The starting design is a 64-residue minibinder with three helices, set against a putative RNA polymerase sigma factor from Bacteroidota, or possibly one domain of it. Every structure and ranking here comes from prediction, and none is a laboratory measurement.

Target: MSNDFYITSILPHSGIIIKICRAYTDSEEDFEDFYQEACLQIWKSRSSFQEKSKWSTWVYRITLNVCLTLTKKNKRKHLNSDHFLEPSEGNKAFENEHLNLLYDAIKRLSEVDRAIILLHLEENPYKEIAAIIGTRANNIAVRINRIKKQLKVLLDGKIN

Starting design: MSEDQRRRLEEFIADAMKMSDEELERALDILKEILKRNEEGKLNLSPDQVEILELEVKIARILL

Folding the sequences together gives this model.
């Protein structure tokens, strides 16, 4: 992949790629793998972009699909691993990390709702979010209100 | 984040949940104004202070 394509077509959208990848990973190693794979798939798919949507919508769709695909692979690895679950190491990592109450709550949402609220918190207008998700703008407004109610419950549980 | 930062965020969430929508909107406006003034170079907030304020803004927007 040429540096020109990365700089001109991927890097301006790195913010949303990073946020999606962070929402679907728990370690820096997994984040870097997801980010690199998303960039690779955006590059590989560039000739398939038919300009029927904004490039940012295309980037988002590919990134979301990559993260959902890799998340399924990681879940199957854990279920099929010969290694016993490593709860003490994972628990220590969670206990020793910066506790971000908001993003921990966001990670408990469904995969699609997680993407919607991340875009909303980045101050994307509902019309833009709807285009990225592939739905109508009025659906996004209703869905964001439901997500906010879910997050309010989750945040309340963390402080009580 | 430090234990002090976590406690501040927990206290903010607890306070914000007790606010009326009108009170929370005013709090959100104040938080955004502080961040705006810092971006304009009118304040000397540390990176940690900016991070907490940004999280408080996001939390307030969710609770509205």
């Amino acid at each position: 992949m040429s540096n020109d394509f990365y700089i001109t077509s991927i890097l301006p959208h790195s913010g949303i790629i990073i946020k999606i990848c962070r929402a679907y990973t728990d370690s820096e190693e997994d984040f870097e793998d997801f980010y690199q794979e998303a960039c690779l798939q955006i590059w590989k798919s560039r000739s398939s972009f038919q300009e029927k949507s904004k490039w940012s919508t295309w980037v988002y769709r590919i990134t979301l699909n990559v993260c959902l695909t890799l998340t399924k692979k990681n879940k199957r690895k854990h279920l099929n691993s010969d290694h016993f679950l490593e709860p003490s190491e994972g628990n220590k990592a969670f206990e020793n990390e910066h506790l971000n109450l908001l993003y921990d709550a966001i990670k408990r949402l469904s995969e699609v709702d997680r993407a919607i609220i991340l875009l909303h918190l980045e101050e994307n207008p509902y019309k833009e979010i709807a285009a990225i998700i592939g739905t109508r703008a009025n659906n996004i407004a209703v869905r964001i209100n439901r997500i906010k109610k879910q997050l309010k419950v989750l945040l309340d549980g963390k402080i009580n | 984040m430090s234990e002090d930062q976590r406690r501040r965020l927990e206290e903010f969430i607890a306070d914000a949940m007790k606010m009326s929508d009108e009170e929370l909107e005013r709090a959100l406006d104040i938080l955004k104004e502080i961040l705006k003034r810092n971006e304009e170079g009118k304040l000397n907030l540390s990176p940690d202070q900016v991070e907490i304020l940004e999280l408080e803004v996001k939390i307030a927007r969710i609770l509205l």

The binder sits on its first and third helices. From helix 1, R6 touches target L99, while E10, I13 and M17 cover the stretch from target K152 to I159. From helix 3, L55, K58, I59 and I62 meet a greasy patch formed by target L102, Y103, L121 and L151. Each variant makes substitutions in the incumbent, the best design so far, and is compared with it.

Problem: How does S2V/E10H compare with the start?

Solution: It ranks lower. Binder position 2 has no steady contact with either side chain. H10 keeps the contact with target I159 and adds L101, so the contacts do not explain the drop.

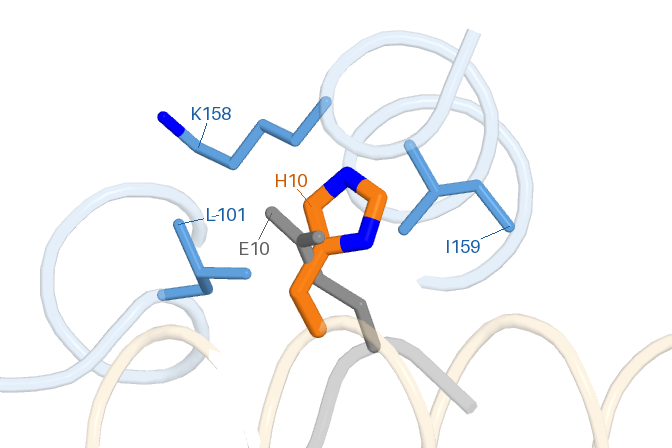
E10H beside target L101, K158 and I159, with the old side chain gray, the new one orange and the target blue. In every panel, a dashed line is a polar contact in that particular model; the text follows the consensus of the predictions, so the two can differ.

Problem: What happens with R6W/L55F?

Solution: The variant ranks far lower, with no reliable placement on the target. R6 lies against target L99 and L55 against Y103 in the incumbent. Either bulky ring might crowd its site.

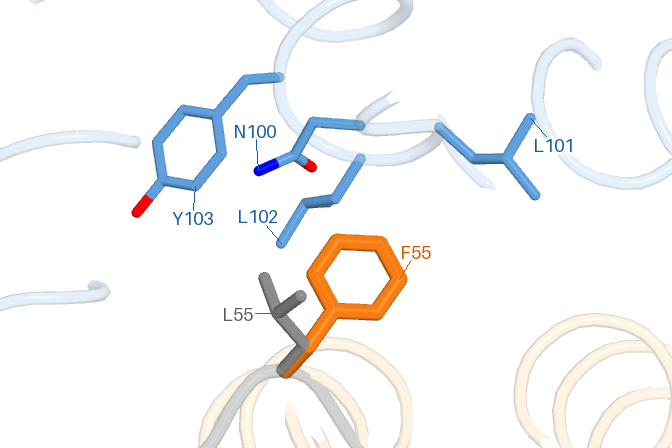
L55F, laid onto the earlier design's pose, near target N100, L101, L102 and Y103.

Problem: What does I13V/L63M do?

Solution: It ranks far higher and becomes the incumbent. The smaller V13 keeps target I159 but leaves L155. M63 stays against target K152 and adds a backbone hydrogen bond to it. Binder L9 gains target L101, while I59 and I62 lose L102. This suggests the binder settles differently, though neither substitution can be credited alone.

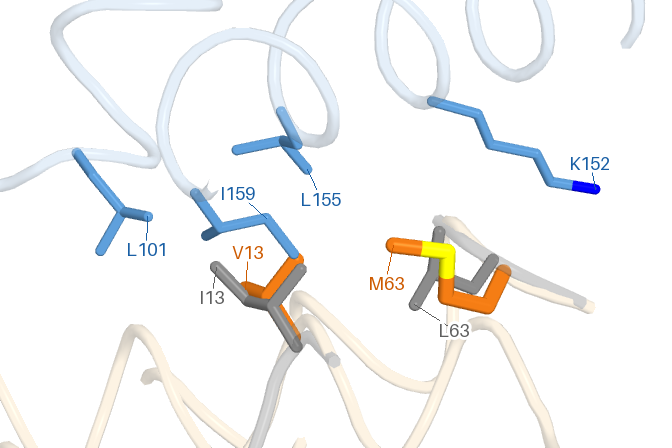
I13V and L63M with target L101, K152, L155 and I159.

Problem: How does V13T/K58R/R61Y fare?

Solution: Its rank is lower. T13 still touches target I159, but brings a hydroxyl to a nonpolar surface. R58 keeps the lysine's contacts while placing positive charge near target K19. Y61 trades hydrogen bonds to the backbone of target H120 and L121 for one to E123. Any of these could contribute.

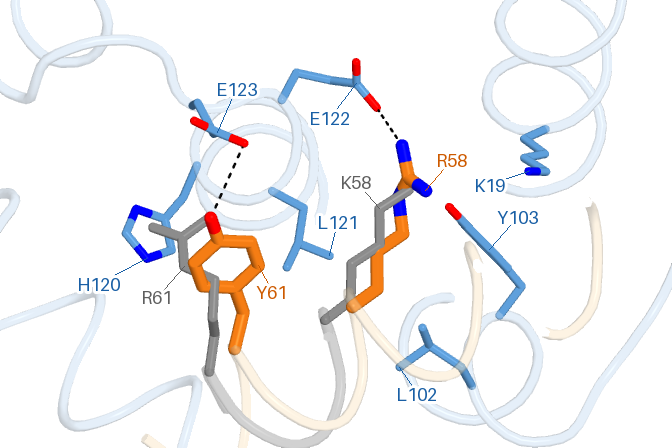
K58R and R61Y among target K19, L102, Y103 and H120 to E123.

Problem: Where does E51S/L55N/L64F rank?

Solution: Far lower, and its position on the target is uncertain. The substitutions remove E51's salt bridge to target K19 and put a polar amide where L55 meets target N100 and Y103, both plausible costs. L64 only grazes target K148 in the incumbent.

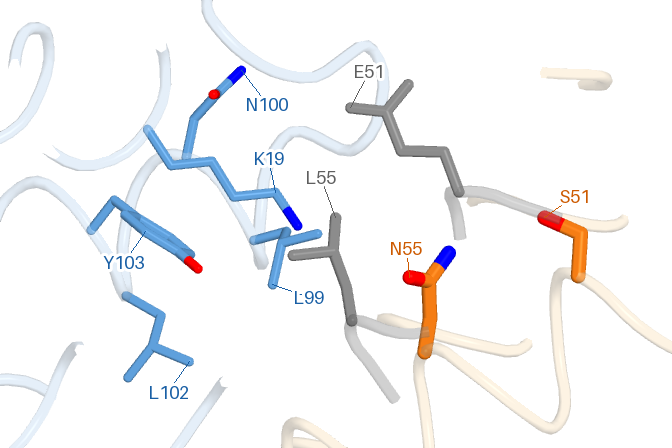
L55N and E51S near target K19, L99, N100, L102 and Y103.

Problem: What comes of E10S/V13I?

Solution: This pair ranks far lower and yields no dependable pose. Both positions touch target I159 in the incumbent. Serine may be too short to reach it, and restoring isoleucine may undo part of the earlier gain.

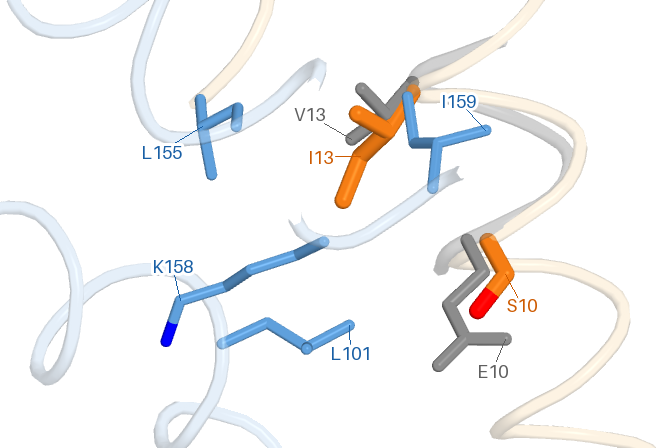
V13I and E10S with target L101, L155, K158 and I159.

Problem: And E10K/K58M?

Solution: It ranks higher and takes over as incumbent. K10 keeps the contact with target I159. M58 gives up a hydrogen bond to target Y103 and a salt bridge to E122, but retains L102 and L121 and now rests against K19. An uncharged chain plausibly suits this greasy spot beside a lysine. Binder I59 also regains target L102, and R61 settles against target L121 and E123 while losing its bond to H120.

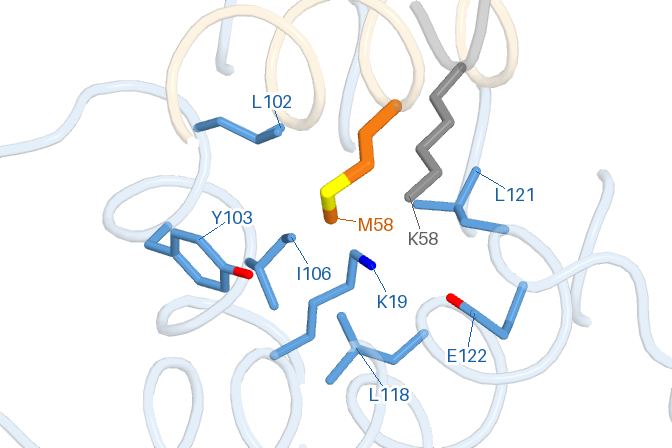
K58M among target K19, L102, Y103, I106, L118, L121 and E122.

Problem: What is the effect of M1I/V13L?

Solution: The variant ranks far lower. I1 loses the methionine's backbone hydrogen bond to target E97 and its contact with N100. L13 adds target L101 to L155 and I159, but binder K10 leaves target I159, and L55 leaves target N100 and Y103. The larger residue at 13 may shift the binder out of place.

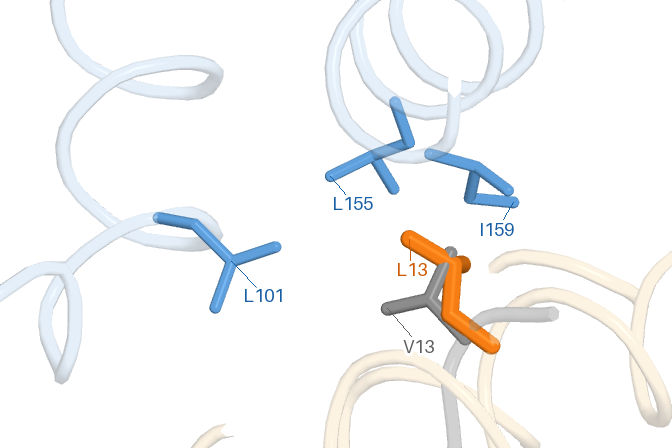
V13L beside target L101, L155 and I159.

Problem: How does L9I/L55A turn out?

Solution: It ranks far below the incumbent. I9 meets target H98 instead of L101. Where L55 covers target N100, L102 and Y103, alanine only brushes L99 and L102, probably leaving the patch underfilled.

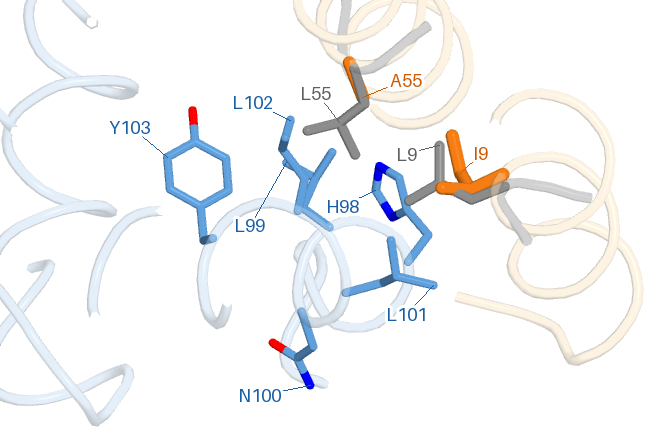
L55A and L9I alongside target H98 to Y103.

Problem: What follows from I59F/R61M?

Solution: A far lower rank. F59 meets target L155 instead of L102. M61 still lies against target L121 and E123, but loses the salt bridge to E123 and the hydrogen bonds to L121 and K148. Binder K10 and L55 shed contacts too, suggesting a wider disturbance.

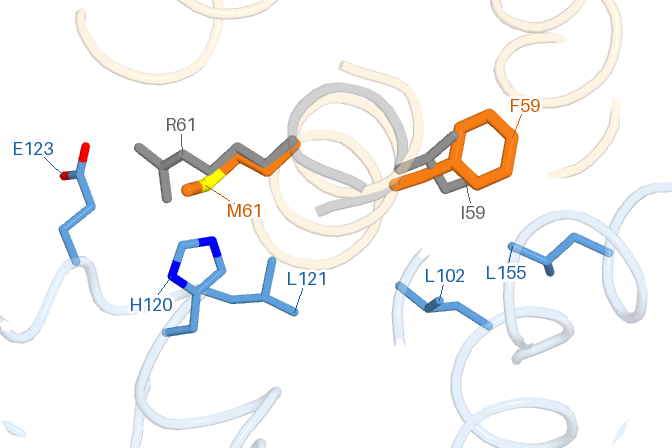
R61M and I59F with target L102, H120, L121, E123 and L155.

Problem: How does E54D/I59L/I62E compare?

Solution: It ranks far lower, without a trustworthy pose. In the incumbent, E54 hardly reaches target K19, I59 touches target L102, and I62 nestles against target L121 and L151. A carboxylate among those leucines is the likeliest cost, though it is not tested alone.

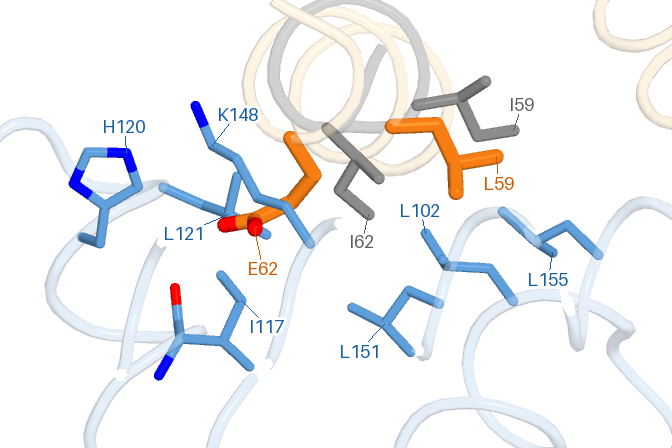
I62E and I59L, laid onto the earlier design's pose, near target L102, L121, L151 and L155.

Problem: What about R6Y/I34K/R61K?

Solution: This variant ranks higher and is the new incumbent. R6 only skims target L99, whereas Y6 lies against L99 and L101, a natural setting for an aromatic ring. K61 preserves the arginine's interactions, including the salt bridge to target E123, and position 34 stays off the interface. The tyrosine is the most visible explanation, but shares the result with both lysines.

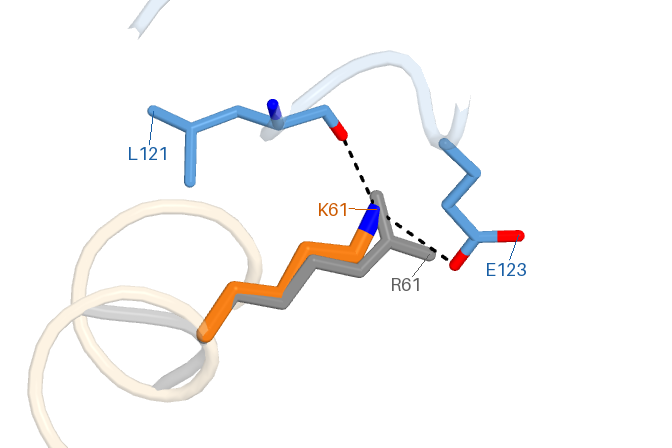
R61K beside target L121 and E123.

Problem: What does S2T/E3L/L28I do to the ranking?

Solution: It ranks about level, so the incumbent stays. Binder positions 2 and 28 have no steady target contact before or after, and position 3 loses only a glancing one with target N96. Binder M17 also leaves target K152, at no evident cost.

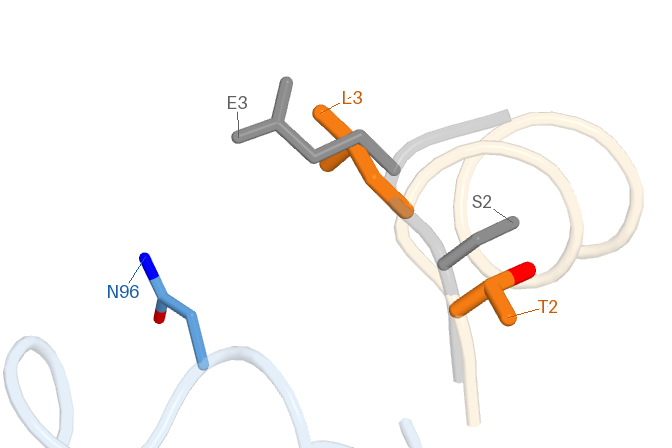
S2T and E3L near target N96.

Problem: How does E51R/L55K perform?

Solution: It ranks lower. R51 loses a faint contact with target N100. K55 keeps target L102 and Y103 but not N100, and binder L9 leaves target L101. Lysine's carbon chain seems only a partial stand-in for leucine.

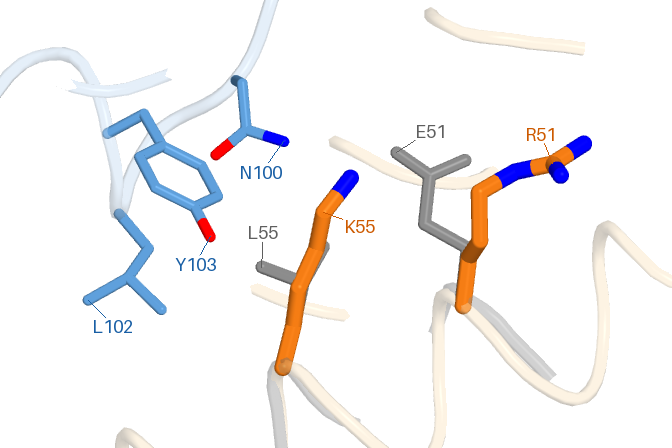
L55K and E51R with target N100, L102 and Y103.

Problem: Where does E3T/Y6V/I62W land?

Solution: It ranks far lower, and the prediction cannot place it with confidence. E3 is marginal to the interface, but valine removes the ring covering target L99 and L101. Tryptophan may also be too large for I62's space by target L121 and L151.

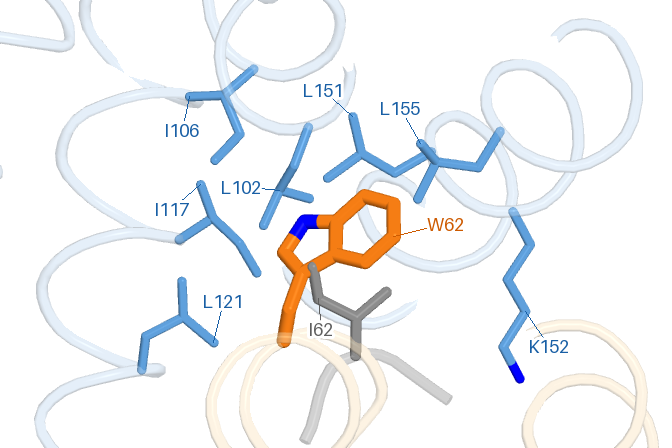
I62W among target L102, I106, I117, L121, L151, K152 and L155.

Problem: What happens with S2Y/K61F?

Solution: The pair ranks lower, leaving the incumbent in place. Y2 gains contacts with target N96 and H98. F61 stays against target L121 and E123, but cannot form the salt bridge or the hydrogen bond to L121's backbone. Binder M1, L9 and M17 also lose contacts. Every uncharged replacement at 61 appears in a lower-ranking variant, which suggests the charge matters.

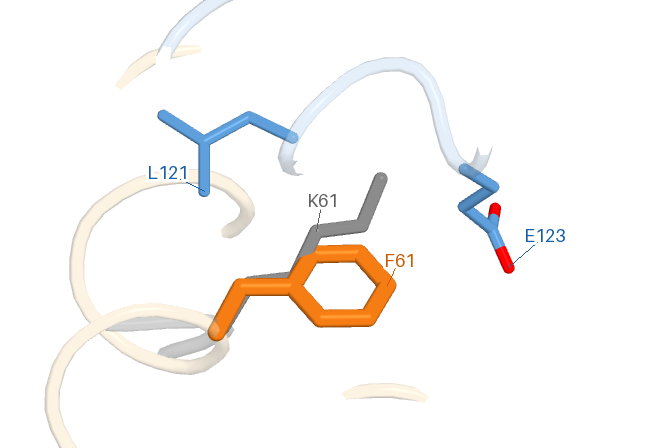
K61F beside target L121 and E123.

The best design overall carries R6Y/E10K/V13 in helix 1 (V13 from I13V), I34K in helix 2, and K58M/R61K/L63M in helix 3. It ranks far higher than the start, and its predicted interface is confident.

Final design: MSEDQYRRLKEFVADAMKMSDEELERALDILKEKLKRNEEGKLNLSPDQVEILELEVMIAKIML

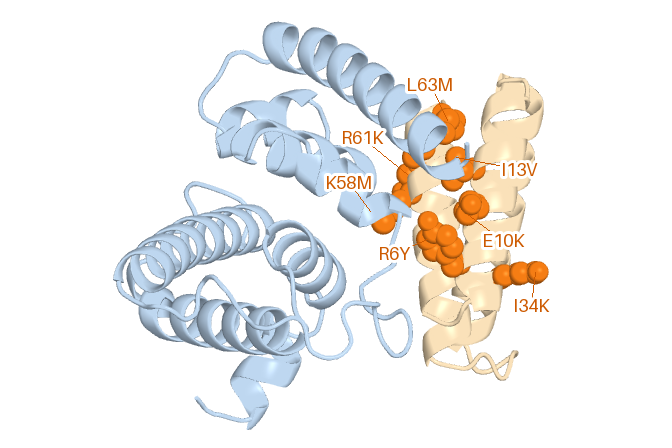
The whole final complex, with the target pale blue, the binder pale orange and side chains that differ from the start as orange spheres.

Since substitutions always come in groups, the preferences of individual positions are inferences. The predictions favor a closely fitted nonpolar face on the binder. On helix 1, that means tyrosine at 6 over target L99 and L101, leucine at 9 against L101, and a compact valine at 13 by L155 and I159, flanked by the long chains of binder K10 and M17. On helix 3, it means leucine at 55 against target N100, L102 and Y103, methionine at 58 by K19, L102 and L121, isoleucines at 59 and 62 among the target's leucines, and methionine at 63 on K152. At the edge, they favor a positive residue at 61 that can pair with target E123, as binder K32 also does, and bond to the backbone of target L121.

The predictions weigh against a larger or polar residue at 13, replacing the leucine at 55, positive charge at 58, large rings at 59 or 62, an acid at 62, and losing the charge at 61. Extra contacts alone do not earn a higher rank, and they count for little when established ones slip away.